# Design review: a nanobody against a Kiwa KwaB-like protein

## The starting design

The binder is a 113-residue nanobody (VHH). Its target is a Kiwa anti-phage protein KwaB-like domain-containing protein from Gammaproteobacteria, possibly just one domain of it. The structures and binding effects described here, however plausible, are computed rather than measured.

Target sequence: MRSGKGVFFTTHKTRVVKMTDDVLRLNNNFIFAKIGQSYLINNINAFEKELGFDKIIHTKAEQYSSSIESRGLVHNLEKFNKRLKNETHFARKFVKVFKNSAVIEQELSNEEIISFAMSKSFYENKLKLTADGNQFDLNSIQRCSYFLQLLDDEFLKSELTGMNYIARAKDRASS

Starting design: DVQLVESGGGLVQPGGSLRLSCAASESIAGIRFLAWYRQGPGEQRELVAVISNSGLANYADSVKGRFTISRDNAKNMVYLLMSNLRPEDTAVYYCNRVQGEPWGQGTQVTVSS

Backbone model:
């Protein structure tokens, strides 16, 4: 792979064309350019799509969804899986949750996860169980989102104030 | 259709204890999650405690450490032991399966301040 020159891409008749000069020349909508050993990225979402990261994310999401299915935690994954296929942001969050969540890492049982969710009015009002109580029923877009939020361990209580929060972004801290 | 009848409510002083009972008309052994709820004046019904058929219990933050839920599948009973009661625990208490209907009459707990 050659380096040391700026690489500029443009479209012509649905093809990407490499410019060979050391001049970075892009219209107002350029996605990225390679300049020597470095990348200049104007649009992160478009850059990820151009490199096929979306396909990788969706493939990993499908693999992790099979793991959720095999646990028997969810009655019907059809809507959840449809969101994973069609919504890159949803798929990206699911992959991050599956890799980083303490709920997944600690291998909490289905009973533990369900019992916790039902003990919090927030989740009890937003998530539905099957009649036998063994599985979540994810038969809506909103339920899929709340289920993913639950798996992300986002319901937190502040020790200082006693307030409950939905923490959409967090880093682990040592005690 | 399992009918659940609450009892054991009453008037109690702050710091006192009370045990609520919930009698089921049929076997509860097959009911995965049973719960106690409460509804204060002008408030929405809120979950207080939940217990699985294996005995795993979870509690609302406001009662954790003070209340204990238990179930006796052989007697078809669910219990709520309430300790260190506070005026804010005043409510009608209901027993039901999680996300179940219909609701019973409930039992009134009043903690005088």
């Amino acid at each position: 792979m050659r380096s040391g020159k700026g690489v500029f891409f443009t479209t012509h008749k649905t093809r990407v064309v490499k410019m060979t000069d050391d001049v970075l020349r892009l219209n107002n909508n350029f996605i990225f350019a390679k300049i020597g050993q470095s990348y200049l990225i104007n649009n992160i979402n478009a850059f990820e799509k151009e490199l096929g990261f979306d396909k990788i994310i969706h493939t990993k999401a499908e693999q992790y969804s099979s793991s959720i299915e095999s646990r028997g935690l969810v009655h019907n994954l059809e809507k959840f899986n449809k969101r994973l296929k069609n919504e890159t942001h949803f798929a990206r969050k699911f992959v991050k949750v599956f890799k980083n969540s303490a709920v997944i890492e600690q291998e909490l049982s289905n009973e533990e996860i369900i019992s916790f969710a039902m003990s919090k009015s927030f989740y009890e009002n937003k998530l539905k169980l099957t009649a036998d109580g063994n599985q979540f029923d994810l038969n809506s877009i909103q339920r899929c989102s709340y289920f993913l939020q639950l798996l992300d361990d986002e319901f937190l209580k502040s020790e200082l104030t006693g307030m409950n929060y939905i923490a959409r972004a967090k880093d682990r801290a040592s005690s | 259709d399992v009918q659940l009848v609450e009892s054991g409510g009453g008037l109690v002083q702050p710091g006192g204890s009370l045990r609520l009972s919930c009698a089921a008309s049929e076997s509860i052994a097959g009911i995965r999650f049973l719960a106690w709820y409460r509804q204060g004046p002008g408030e929405q019904r809120e979950l207080v405690a939940v217990i699985s058929n294996s005995g795993l219990a979870n509690y609302a933050d406001s009662v954790k450490g003070r209340f204990t839920i238990s179930r006796d599948n052989a007697k078809n009973m669910v219990y709520l032991l309430m300790s260190n009661l506070r005026p804010e625990d005043t409510a009608v208490y209901y027993c039901n399966r999680v996300q179940g209907e219909p609701w019973g009459q409930g039992t009134q707990v009043t903690v005088s301040s």

Numbering is sequential along each chain and follows no antibody scheme. The binder residues discussed are numbered 100 or below, and the target residues 111 or above.

The nanobody sits across a target helix running through E111 to S119 and a loop from L127 to N134. In CDR1, R32 forms a salt bridge with E111 and a hydrogen bond with N134, while F33 rests against E111, I114, S115 and G133.

CDR2 follows the helix. S52 and S54 hydrogen-bond to E111, L56 covers E111, E112 and S115, and N58 hydrogen-bonds to S115. V50 and framework L47 lean on S119, and framework D61 pairs with K120.

In CDR3, V98 meets M118. Q99 lies against M118 and K128 and hydrogen-bonds to the backbone of E124, L127 and L129.

Each trial modifies the parent sequence, the best design up to that point.

## CDR1 and CDR2 around E111

Trial 1 tests R32I, S52D, N53Q and R97I. The predicted verdict is a large loss. The variant has no reliable pose, so any explanation rests on the old contacts. Isoleucine cannot make R32's salt bridge, and aspartate at 52 puts a negative charge beside the acidic E111. Either could contribute. The starting design remains the parent.

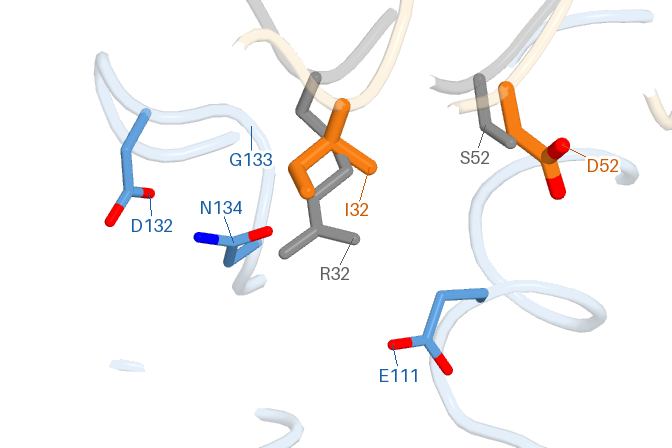
R32I and S52D near target E111, D132, G133 and N134, with old side chains in gray, new ones in orange and target residues in blue. In every panel, a dashed line is a polar contact in that particular model; a bond that most other predictions lack is treated as absent in the text.

Trial 2 makes one change to the binder, F33L. The expected outcome for binding is a decline. The phenylalanine ring reaches E111, I114, S115 and G133, whereas leucine settles against M118 alone. With these neighbors, the smaller side chain seems to cover too little of the surface, and the mutation is set aside.

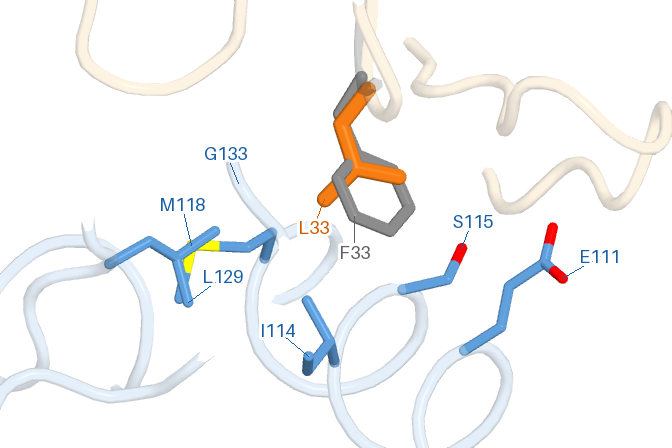
F33L with target E111, I114, S115, M118, L129 and G133.

In trial 3, the variant carrying V50P, S52E, N53I and A57V probably binds about as well as the parent. Proline keeps the contact with S119. E52 hydrogen-bonds to S115 instead of E111, and S54 also lets go of E111, while F33 shifts toward M118 and L129. Gains and losses appear to cancel, and the parent is unchanged.

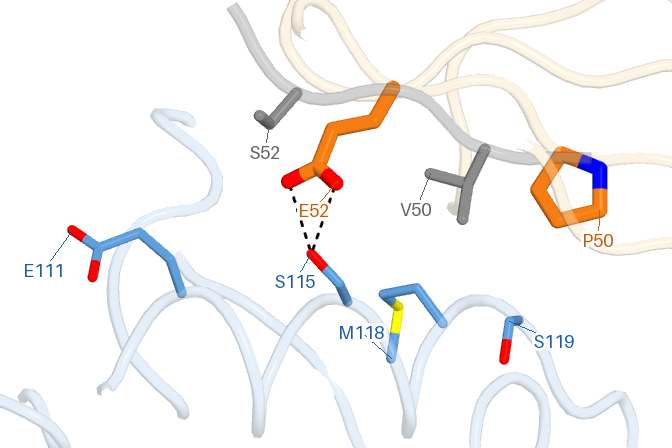
V50P and S52E beside target E111, S115, M118 and S119.

## CDR2 and the CDR3 loop

In trial 4, it would seem that Y59Q leaves predicted affinity higher. The contacts do not explain why. Tyrosine only grazes S119 and K120, glutamine only grazes S119, and both L47 and V50 lose their packing against S119. The Y59Q variant becomes the parent sequence.

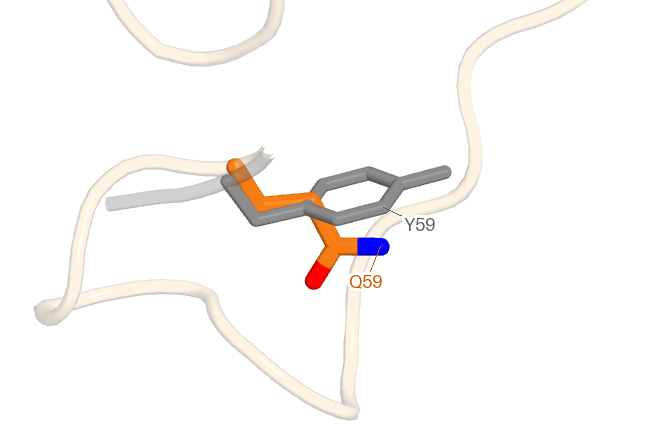
Y59Q, with no target residue close enough to be drawn.

What N53R does in trial 5 is reduce predicted binding. An arginine near E111 might be expected to form a salt bridge, but it merely brushes the glutamate, as asparagine does. Meanwhile R32 loses its own salt bridge to E111. Two arginines so near each other may interfere. The parent keeps N53.

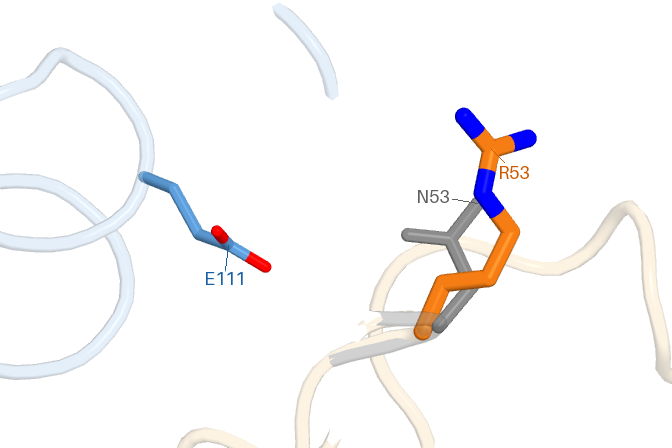
N53R near target E111.

Introduced together in trial 6, N53R, L56Y, A57L and Q99W are predicted to impair binding severely. No dependable pose emerges. Tryptophan lacks the amide with which Q99 bonds to the target backbone, and tyrosine adds bulk where L56 meets the helix. Both are plausible causes, though neither is isolated. The variant is dropped.

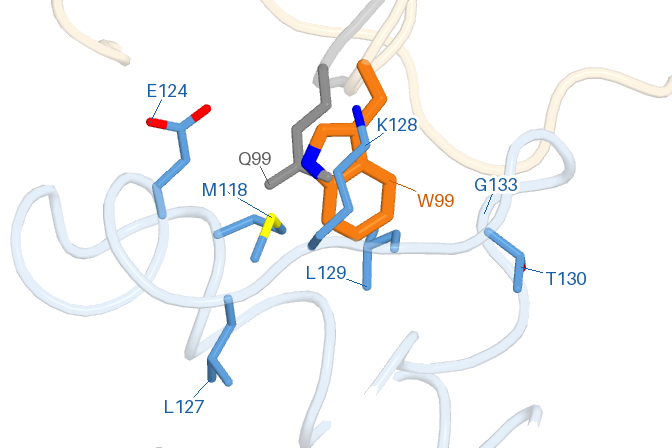
Q99W, with the variant laid onto the earlier design's pose, near target M118, E124, L127, K128 and L129.

Trial 7 tests A29S, G30S, Q99N and the reversion Q59Y. The computed verdict is a large loss. Positions 29 and 30 make no lasting contact before or after. N99 keeps the backbone hydrogen bond to L129 but loses those to E124 and L127, along with the packing against M118 and K128. Asparagine has the same amide on a shorter arm, so reach probably matters, although undoing Y59Q may add to the loss. The parent stands.

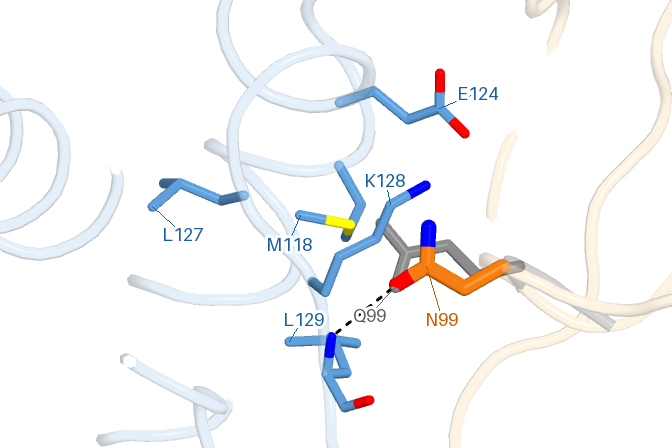
Q99N with target M118, E124, L127, K128 and L129.

Trial 8 changes the binder by S54N alone. The modelled outcome is a decline in binding. Asparagine keeps the hydrogen bond to E111 and adds packing there, while N58 loses its packing against S115. The larger residue may nudge CDR2 along the helix, but the contacts give no clear cause. S54 stays.

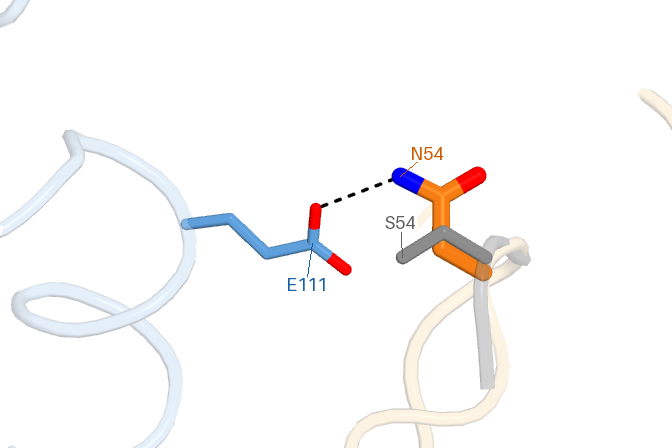
S54N beside target E111.

## CDR2 along the helix face

The L56T variant of trial 9 is predicted to bind much worse. Leucine lies across E111, E112 and S115, while the shorter, more polar threonine only skims E111 and S115. D61 also loses a hydrogen bond to N164. As a single mutation, this is good evidence that even an acidic stretch of helix benefits from nonpolar cover, probably over the carbon stems of its glutamates. L56 is retained.

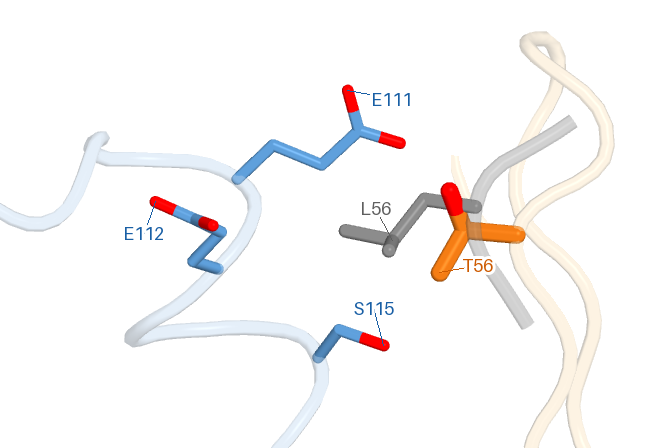
L56T against target E111, E112 and S115.

In trial 10, the combination of L56I, A57R, N58S and R97W would seem to leave predicted affinity far lower. Isoleucine holds on to E111 but not to E112 or S115. S58 hydrogen-bonds to S119 rather than S115, and R57 finds no steady partner. W97 gives up the hydrogen bond that R97 makes to the A131 backbone in this parent. The damage may be spread over several sites, and none of the mutations is kept.

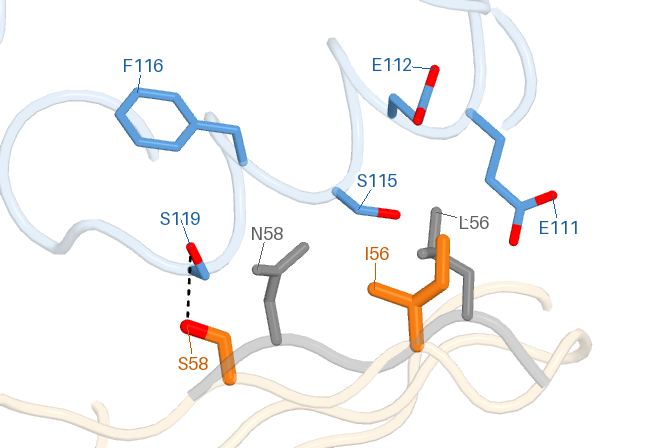
L56I and N58S along target E111, E112, S115, F116 and S119.

What N58Y does in trial 11 is lower the computed binding. The ring lies against S115, F116 and S119, but the hydrogen bond to S115 disappears. Other contacts shift too: binder Y37 gains a hydrogen bond to E124, and F33 trades E111 for L129. The wider packing apparently does not make up for the amide's bond, so the parent keeps N58.

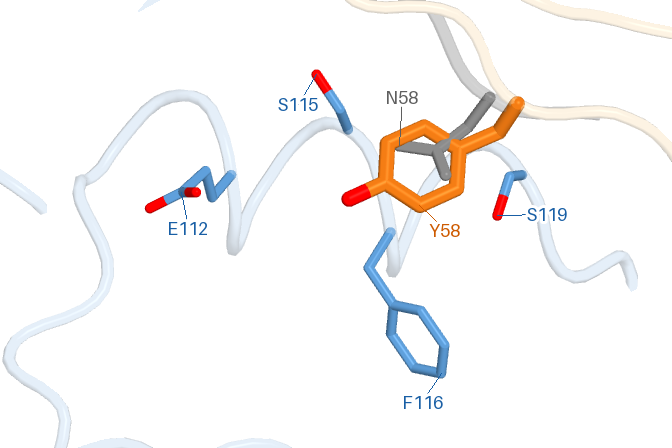
N58Y with target E112, S115, F116 and S119.

## The surface around M118

Introduced together in trial 12, R32D, F33I, V50N and Q99D are expected to impair binding badly. The complex cannot be modelled with confidence. D32 reverses a charge next to E111, and D99 cannot donate hydrogen bonds to backbone carbonyls as glutamine can. Those are likely liabilities, but the other mutations may share the blame. The parent is unchanged.

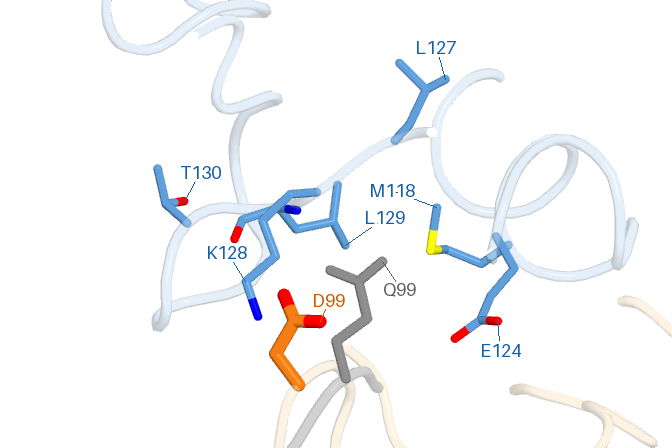
Q99D, with the variant laid onto the earlier design's pose, near target M118, E124, L127, K128 and L129.

Trial 13 tests S52Y, L56Q, V98T and Q99E. The predicted verdict is a large loss. Again there is no trustworthy pose. Glutamate has glutamine's length but lacks its donor group, polar residues replace nonpolar ones at 56 and 98, and a large ring replaces the serine at E111. These effects cannot be separated, and the variant is discarded.

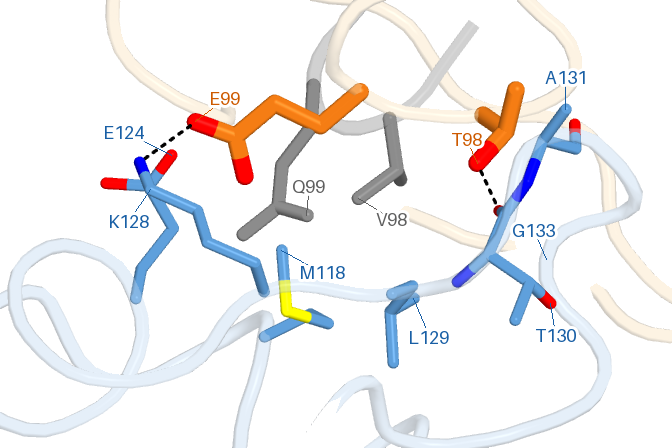
Q99E and V98T near target M118, E124, K128, L129 and A131.

Trial 14 makes the single change V50I. The expected outcome for binding is an improvement. In this parent, valine makes only glancing contact with S115 and S119. Isoleucine, one carbon longer, reaches M118. That nonpolar contact plausibly outweighs the packing lost between R32 and G133 and between N58 and S115. The parent sequence now carries V50I and Y59Q.

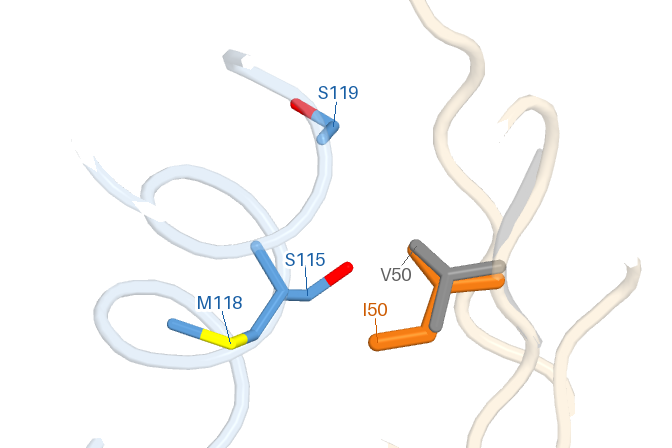
V50I beside target S115, M118 and S119.

## CDR1 and the loop at N134

The trial 15 variant, with R32N, F33R, Q59Y and G100R, is predicted to bind much worse. N32 keeps the hydrogen bond to N134. R33 gains bonds to S115 and the G133 backbone, and R100 gains one to the A131 backbone, while N58 loses its bond to S115. A charged arginine against the nonpolar I114 may cost more than the new bonds return, though that mutation is not isolated. The parent stays.

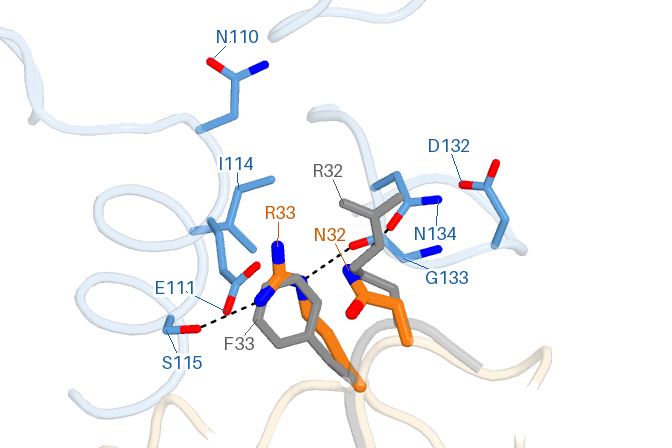
F33R and R32N with target E111, I114, S115, G133 and N134.

In trial 16, it would seem that R32G, F33L, N53R and Q59Y together leave predicted affinity higher. R32's contact with N134 gives way to a backbone-to-backbone hydrogen bond between G32 and D132. N134 now bonds to R53 and to the backbone of G30. L33 sits against I114, S115 and M118, and Y59 makes no lasting contact. L56 slips off E111, and D61 loses its salt bridge to K120.

F33L and N53R each lower predicted binding when made alone in earlier parents, both of which have R32. Removing that long side chain may let CDR1 approach the loop and leave room for R53. This is an inference, since R32G is never tested alone and I50 is also new since those trials. The variant becomes the parent sequence.

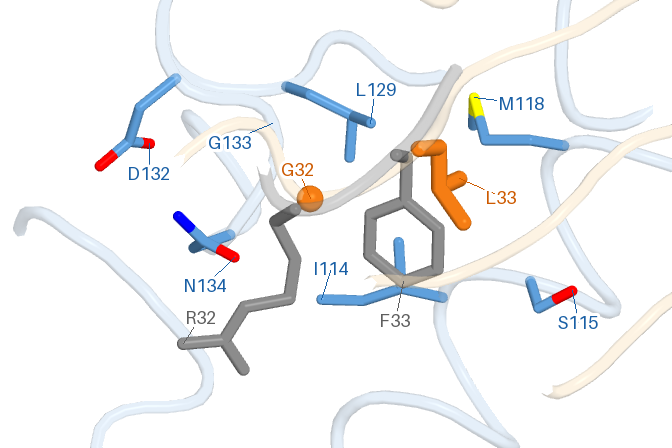
F33L and R32G with target I114, S115, M118, D132, G133 and N134.

What G30F, I31V, L56P and R97K do together in trial 17 is reduce predicted binding. F30 keeps the backbone bond to N134, V31 grazes D132 as I31 does, and K97 still bonds to the A131 backbone. The clear difference is at 56, where proline loses leucine's packing against E112. That is the likeliest cause, consistent with L56T, although replacing a flexible glycine could also matter. The parent is retained.

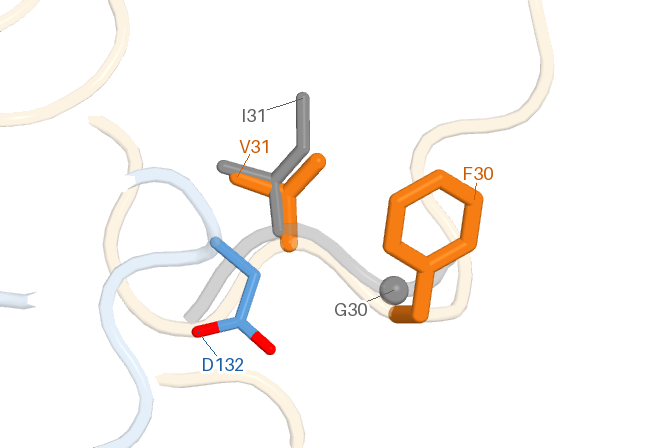
G30F and I31V near target D132.

## The resulting design

The best design overall comes from trial 16. It differs from the start by R32G, F33L, V50I and N53R, with position 59 back to tyrosine. It is predicted to bind far better than the starting design, and its interface is modelled with confidence.

Final sequence: DVQLVESGGGLVQPGGSLRLSCAASESIAGIGLLAWYRQGPGEQRELVAIISRSGLANYADSVKGRFTISRDNAKNMVYLLMSNLRPEDTAVYYCNRVQGEPWGQGTQVTVSS

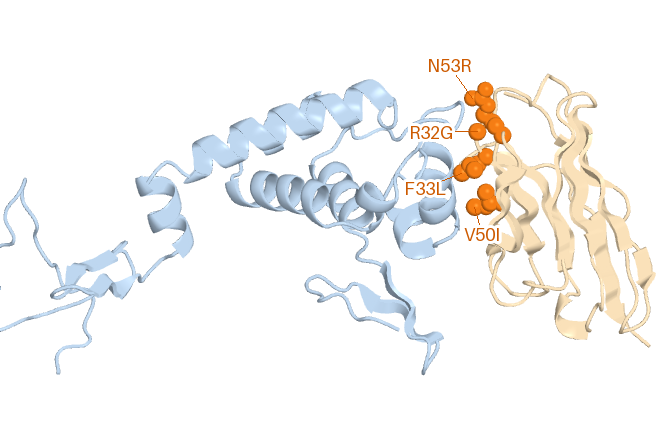
The whole final complex, with the target in pale blue, the binder in pale orange and the side chains that differ from the start as orange spheres.

## What this target wants from a binder

The predictions favor nonpolar cover over the target helix. Binder L33, I50 and V98 gather around M118, with L33 also reaching I114, and L56 rests on E112. Isoleucine at 50 and leucine at 56 have support from single mutations. Every variant that replaces L56 fares worse.

They also favor compact hydrogen-bonding side chains along that helix: serines at 52 and 54 for E111, and asparagine at 58 for S115. The larger N54 and Y58 each lower predicted binding despite added packing.

At the target loop, the models favor bonds to the backbone. Glutamine at 99 has the length and donor group to engage E124, L127 and L129, and every variant that replaces it fares far worse, though always alongside other mutations. R97 bonds to A131. G32, L33 and R53 are best treated as a set, with G32 meeting D132 and R53 taking N134. The original salt bridge from position 32 to E111 appears dispensable.

The predictions argue against shortening or acidifying position 99, putting a small polar residue at 56, placing a charge against I114, and adding F33L or N53R alone while R32 remains.